Mutations in a minibinder against a Staphylococcus transcriptional regulator

The binder covered a mostly helical surface of a Staphylococcus transcriptional regulator, where a stretch near the N-terminus lay beside a helix near the C-terminus. This surface was rich in arginine, with a few acidic, small and aromatic side chains mixed in.

Target sequence, possibly a single domain of the protein: MQMLELSRLDRKKLEEYISNFELYKRELRFTEYLIMENHEPDNVEGGQSNMVGRPVEAEVIKKNEDKKYRHLNDVVSGVQRLYDNSDLDTQELIRLRYWECPIGACEWKDIANHFCVSEAVIYRRRAAMLNELAKYIGYV

Starting design, an 88-residue minibinder: SNSASNLTEEEFASAVTTALYYINDQFDKAGVPPEEITLEMVRDLVREFAEKEAKIGNPEQPYWKDMSDEAIQRIAEKVYEKIMRDAQ

Modelled complex:
């Protein structure tokens, strides 16, 4: 397993992606909607537009050319892939730390207490998780 | 291979990673910018972390218990190096 050399700023950005997963999913769907709205012409001259012929292919091409869409898609799919490929303990860590953050109890020491392990174990799990996310997204 | 200094290369790398995450969190919470961080501060935090881990017990990293001053210094130097490199 090749470990990436992540800087402190990289680690913070990756954690921001996890924390904002639901927000980014909404933004991705909205961006996708806007792309779909703008790909159909209002008026056709000489009937050359074929709205039925290849709308899926045109949609895919427009999505792949949109830099904001590509970035959002990479982040959302990367976080989703991280979660889906993680074991149950890591999935619970992600939910507790980044998505739910229970009242008064989501500091790393609280999470270590929750799993009945030392903080070192949690820091190692965090490091491994962020390295995998970086690989899934293609970060750095 | 394990040297006479208590830690193998793999154990050292794991300790450095673990300590780095802990120490970055401490400096972030305290609002200490990288330019104010000293090796002595990092060494003190590595020692503090080792004492906490020894008290709780860590089967995956049992070496935090009874860690020598030399090992603490080596870990601190590597963590400090990484912090300063990240600050550039």

All structures and binding outcomes here came from computation, and none was measured. Each trial mutated the parent sequence, meaning the best binder so far, and was compared with it.

Trial 1, E53P+N58Q, sent predicted affinity sharply down. Glu53, in the binder's second helix, had hydrogen-bonded to target Ser118 and the backbone of Glu119 and Ala120, while binder Asn58, in the following loop, also bonded to Ser118. The variant could not be placed reliably. Proline cannot make glutamate's bonds and tends to disrupt helices, a plausible cause, though the two mutations were not separated.

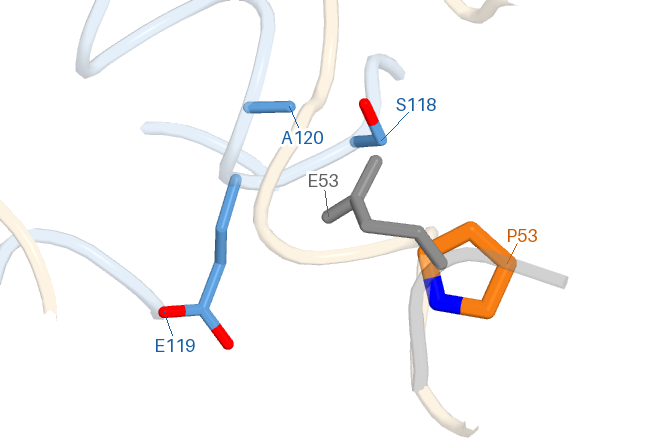
E53P laid onto the earlier pose by target Ser118, Glu119 and Ala120, with the old side chain gray, the new one orange and target residues blue. Throughout, dashed lines are the polar contacts of just the one model drawn; the text goes by what most predictions agree on, which may be fewer bonds.

In trial 2, the predicted effect of S14Y on binding was detrimental. Ser14, in the binder's first helix, had only grazed target Arg124. Tyrosine rested against that arginine, but binder Asp86 lost its salt bridge to target Arg11. Added bulk apparently offered too little here.

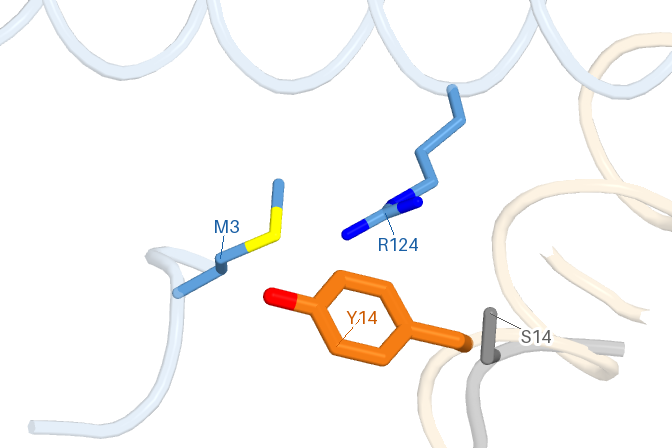
S14Y with target Met3 and Arg124.

Trial 3 looked at D28E+E53A, and the prediction was much weaker binding. Asp28, in the binder's first helix, had formed salt bridges with target Arg8 and Lys12. No dependable pose emerged. Glutamate preserved that charge, whereas alanine removed the side-chain hydrogen bonds at 53, making E53A the likelier, though unproven, cause.

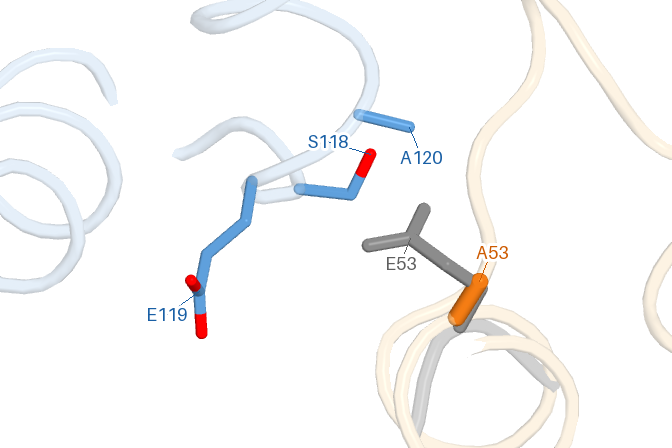
E53A laid onto the earlier pose by target Ser118, Glu119 and Ala120.

Trial 4, S14D, sent predicted affinity up. Where serine had hardly reached target Arg124, aspartate lay against it and formed a salt bridge. This apparently outweighed the loss of hydrogen bonds from binder Glu53 to the target's Glu119 backbone and from binder Asn58 to target Ser118. The contrast with tyrosine suggested that charge mattered more than size. S14D entered the parent sequence.

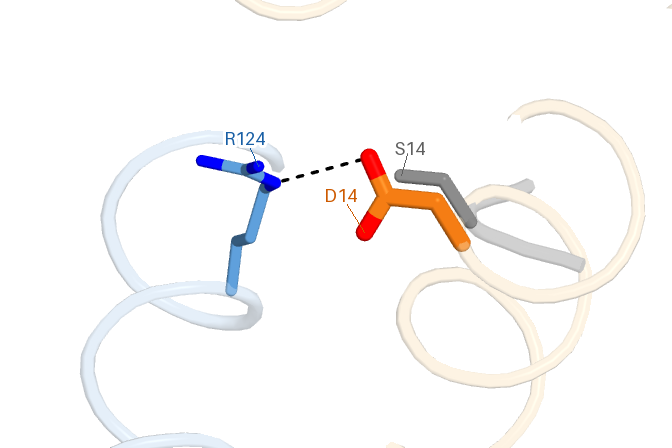
S14D with target Arg124.

In trial 5, the predicted effect of L20N+D28W was strongly detrimental. Leu20, in the binder's first helix, had lightly brushed target Arg11, and binder Asp28 had paired with target Arg8 and Lys12. The resulting pose was too uncertain to interpret. Tryptophan put a large neutral ring in place of a complementary charge, while asparagine is a poorer helix former than leucine, so either could have contributed.

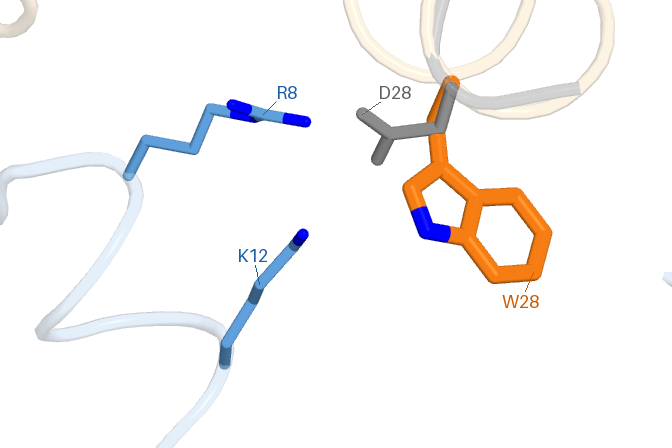
D28W laid onto the earlier pose by target Arg8 and Lys12.

Trial 6 looked at Y22V+R85N, predicted to reduce binding greatly. Valine in the binder's first helix still met target Tyr123, as tyrosine had. In the third helix, asparagine gave up Arg85's salt bridge to target Glu5, and neighboring Asp86 left target Arg8. Both the smaller side chain and the missing charge may have mattered.

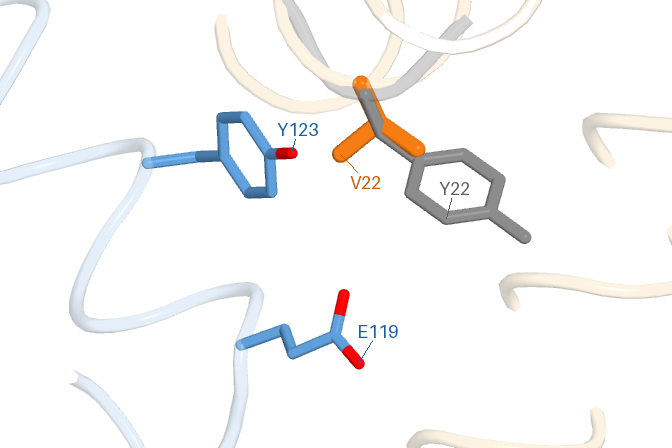
Y22V with target Glu119 and Tyr123.

Trial 7, Y21A+D25R, sent predicted affinity far down. On the binder's first helix, Tyr21 had nestled among target Arg11, Tyr123, Arg126, Ala127 and Leu130, and Asp25 had hydrogen-bonded to Tyr123 and paired with Arg126. No credible complex was obtained. Alanine probably left a gap, while the new arginine would have faced a like charge.

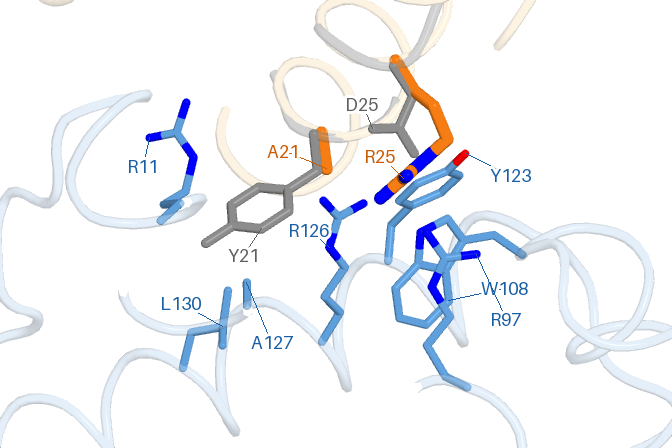
Y21A+D25R laid onto the earlier pose by target Arg11, Arg97, Trp108, Tyr123, Arg126, Ala127 and Leu130.

In trial 8, the predicted effect of I56V+Q61L was favorable. Valine, in the binder's second helix, kept isoleucine's contact with target Ser118. In the loop, Gln61 had touched only target Arg124, whereas leucine also covered Ala120 and Val121, a nonpolar patch that plausibly suited it. The hydrogen bonds lost in trial 4 returned and binder Phe49 reached target Glu119, although binder Glu60 lost its salt bridge to Arg124. Neither mutation was tested alone, and both were carried forward.

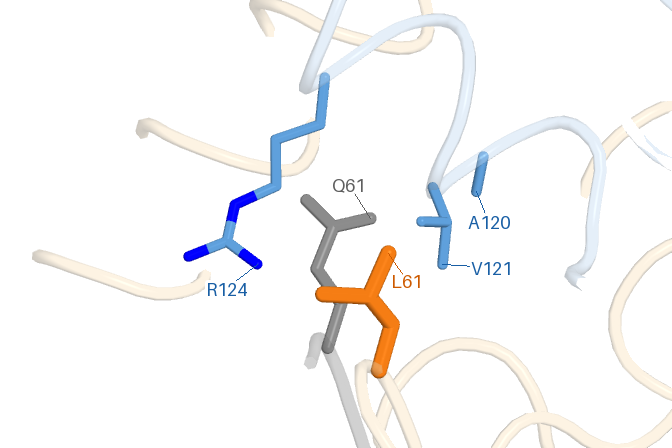
Q61L with target Ala120, Val121 and Arg124.

Trial 9 looked at F49V+D86P, and the prediction was a large loss of binding. Phe49, in the binder's second helix, had lain across target Glu119, Ala120 and Tyr123, but valine scarcely reached Ala120. Proline gave up Asp86's contact with target Ser7, and the bridge from binder Arg85 to target Glu5 vanished, as did some contacts of binder Glu53 and Asn58. Lost aromatic packing and a disturbed third helix were both plausible causes.

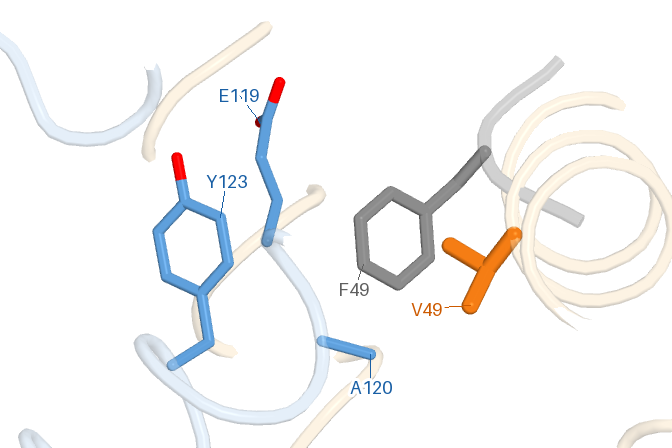
F49V with target Glu119, Ala120 and Tyr123.

Trial 10, D28N+N58Q, sent predicted affinity steeply down. The binder adopted a different pose. Asp28 had paired with target Arg8, but asparagine instead bonded to the target's Cys101 backbone and touched Ile103. Gln58 left target Ser118 and only skimmed target Arg26 and Arg29. Although chemically modest, the mutations together seemed to remove anchors for the original orientation.

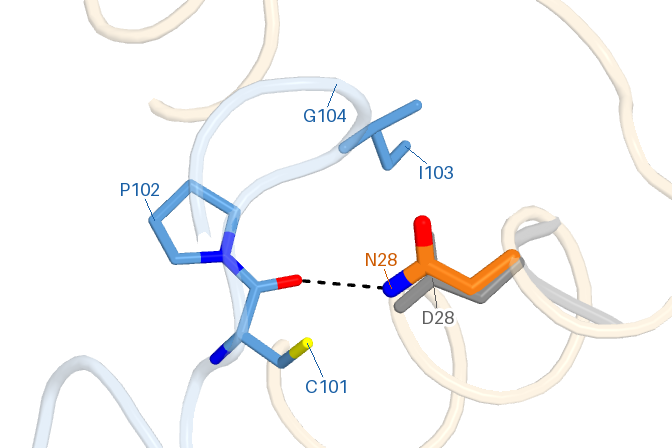
D28N by target Cys101, Pro102, Ile103 and Gly104, with the old binder laid onto the new pose.

In trial 11, the predicted effect of R85M+D86S was detrimental. Serine retained aspartate's contact with target Ser7, but methionine found no lasting replacement for the salt bridge to target Glu5. Together with trial 6, this pointed to a useful positive charge at binder position 85, without isolating it.

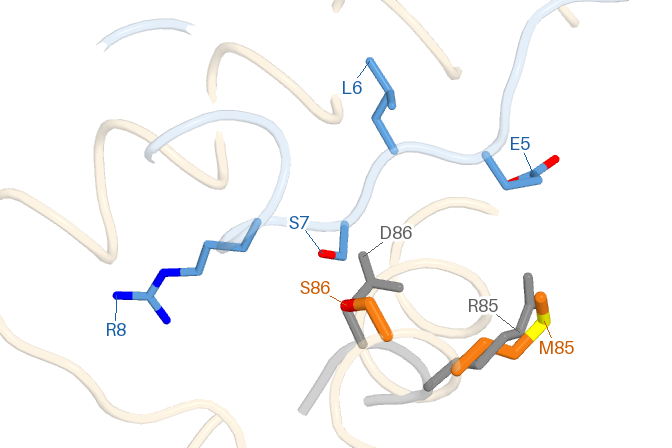
R85M+D86S with target Glu5, Leu6, Ser7 and Arg8.

Trial 12 looked at Y22I+D25W, predicted to weaken binding severely. Binder Tyr22 had leaned on target Tyr123, while Asp25 had bonded to that ring's residue and to target Arg126. The variant had no trustworthy pose. Like arginine earlier, tryptophan replaced a small acid with a bulky side chain unable to form that salt bridge, though isoleucine may have shared the blame.

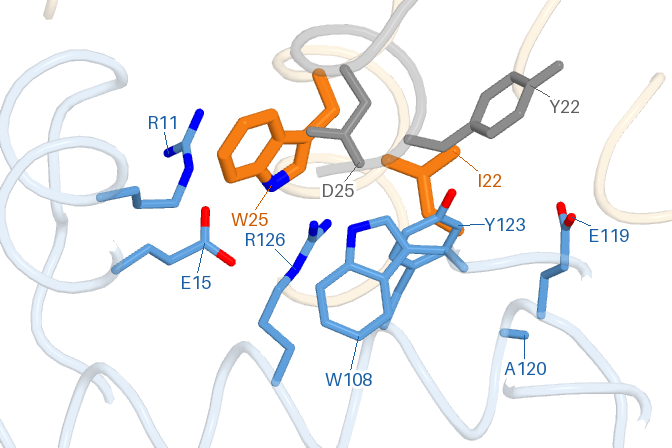
Y22I+D25W with target Arg11, Glu15, Trp108, Glu119, Ala120, Tyr123 and Arg126.

Trial 13, N24D+L61M, sent predicted affinity up. Asn24, in the binder's first helix, had rested on target Arg8, and aspartate instead formed a salt bridge with Arg11. Methionine kept leucine's contacts with target Ala120 and Arg124 but not Val121. Some packing by binder Asp14, Tyr21 and Phe49 also disappeared. The new charge pair could have helped, but the credit belonged to the combination, which became the parent sequence.

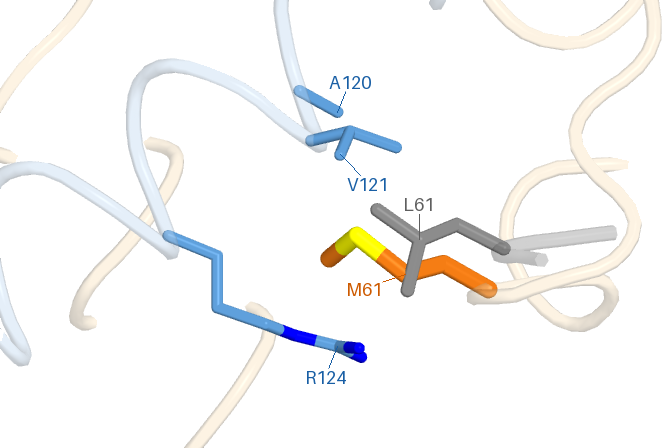
L61M with target Ala120, Val121 and Arg124.

In trial 14, the predicted effect of K52R was neutral. Lysine and arginine in the binder's second helix both formed a salt bridge with target Glu119, so either positive side chain appeared adequate. Lys52 stayed.

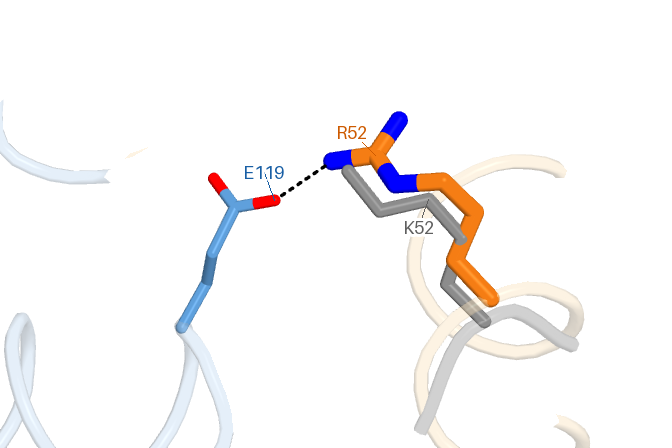
K52R with target Glu119.

Trial 15 looked at M61L, predicted to do little to binding. Leucine regained target Val121 alongside Ala120 and Arg124, and packing by binder Asp14, Phe49 and Val56 returned. These extra contacts brought no clear benefit, suggesting that either nonpolar residue served. Met61 was retained.

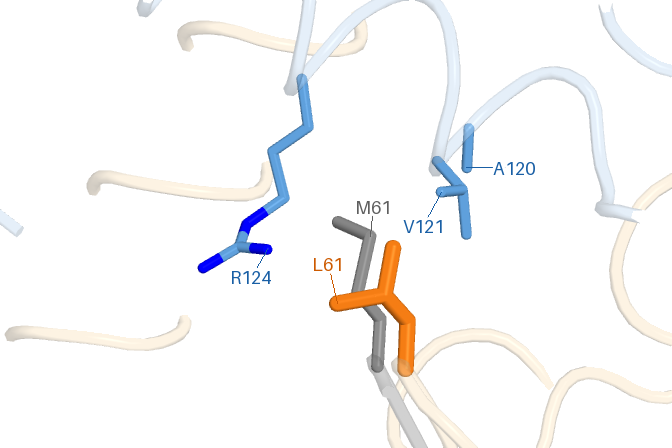
M61L with target Ala120, Val121 and Arg124.

Trial 16, D24Q, left predicted affinity flat. Glutamine traded the salt bridge to target Arg11 for packing on Arg8, and binder Tyr21 regained target Leu130. The bridge therefore seemed replaceable, and neither this trial nor the previous one pinned the gain of trial 13 on a single mutation. Asp24 stayed.

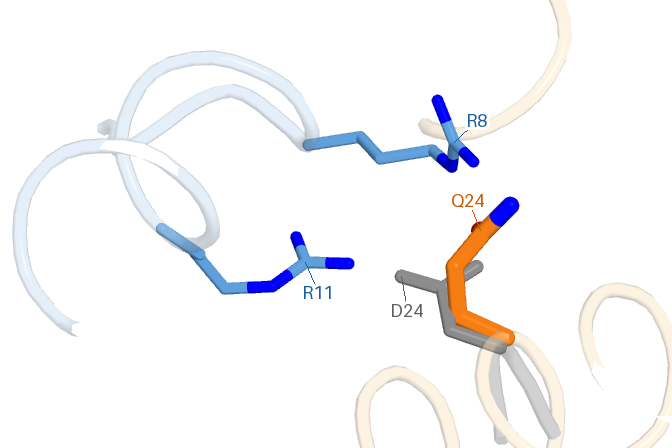
D24Q with target Arg8 and Arg11.

In trial 17, the predicted effect of E60D was neutral. In the parent's loop, Glu60 had touched target Val121 and paired with Arg125. The shorter aspartate only grazed Val121 and Arg124, while binder Tyr21 again reached target Leu130. This loop salt bridge apparently contributed little, and the parent sequence was unchanged.

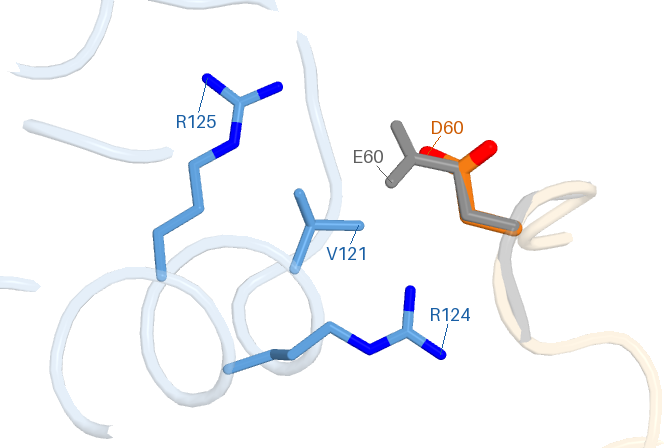
E60D with target Val121, Arg124 and Arg125.

Trial 18 looked at E9D+D24E, and the prediction was essentially unchanged binding. Position 9, in the binder's first helix, had no persistent target contact with either acid. Glu24 kept the bridge to target Arg11 and also touched Arg8. Binder Glu60 gained a bridge to target Arg124, while binder Leu20 left Arg11 and Asp28 left target Lys12. These shifts seemed to balance, and neither mutation was kept.

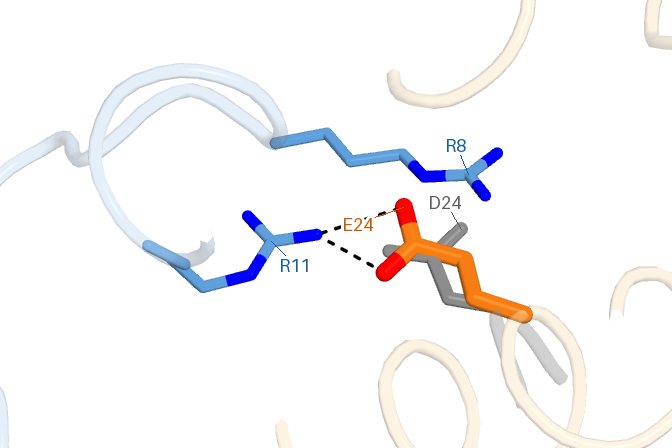
D24E with target Arg8 and Arg11.

The best design was that of trial 13, carrying S14D+N24D+I56V+Q61M relative to the start. It had a confidently modelled interface and was predicted to bind far better than the starting design.

Final sequence: SNSASNLTEEEFADAVTTALYYIDDQFDKAGVPPEEITLEMVRDLVREFAEKEAKVGNPEMPYWKDMSDEAIQRIAEKVYEKIMRDAQ

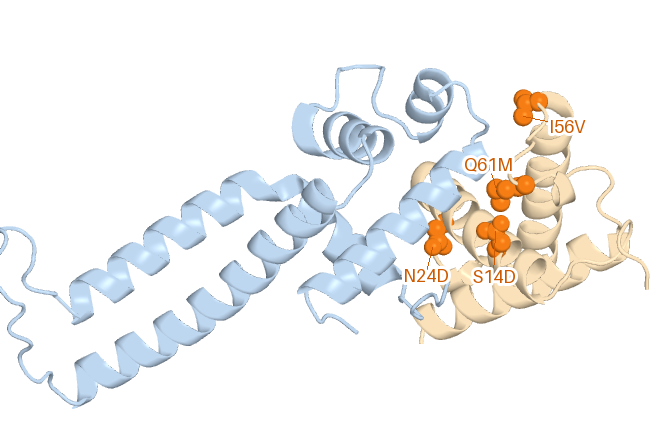
The final complex, with the target pale blue, the binder pale orange and side chains that differ from the start as orange spheres.

Overall, the predictions favored a binder that met this target's basic residues with acids: Asp14 at target Arg124, Asp25 at Arg126 and Tyr123, and Asp28 at Arg8 and Lys12. They favored aromatic Tyr21, Tyr22 and Phe49 around target Tyr123 and Ala120, with leucine or methionine at binder position 61 over Ala120 and Arg124. Binder Glu53 and Asn58 supplied hydrogen bonds around target Ser118, while positive side chains at 52 and 85 matched target Glu119 and Glu5. Binder position 24 accepted aspartate, glutamate or glutamine, and position 60 either acid.

The predictions disfavored tyrosine at 14, shrinking the aromatics, placing proline in the contacting helices, removing the charge at 85, and replacing Asp25, Asp28, Glu53 or Asn58. Only the warning at 14 rested on a single mutation, and the others came from pairs whose individual contributions remained uncertain.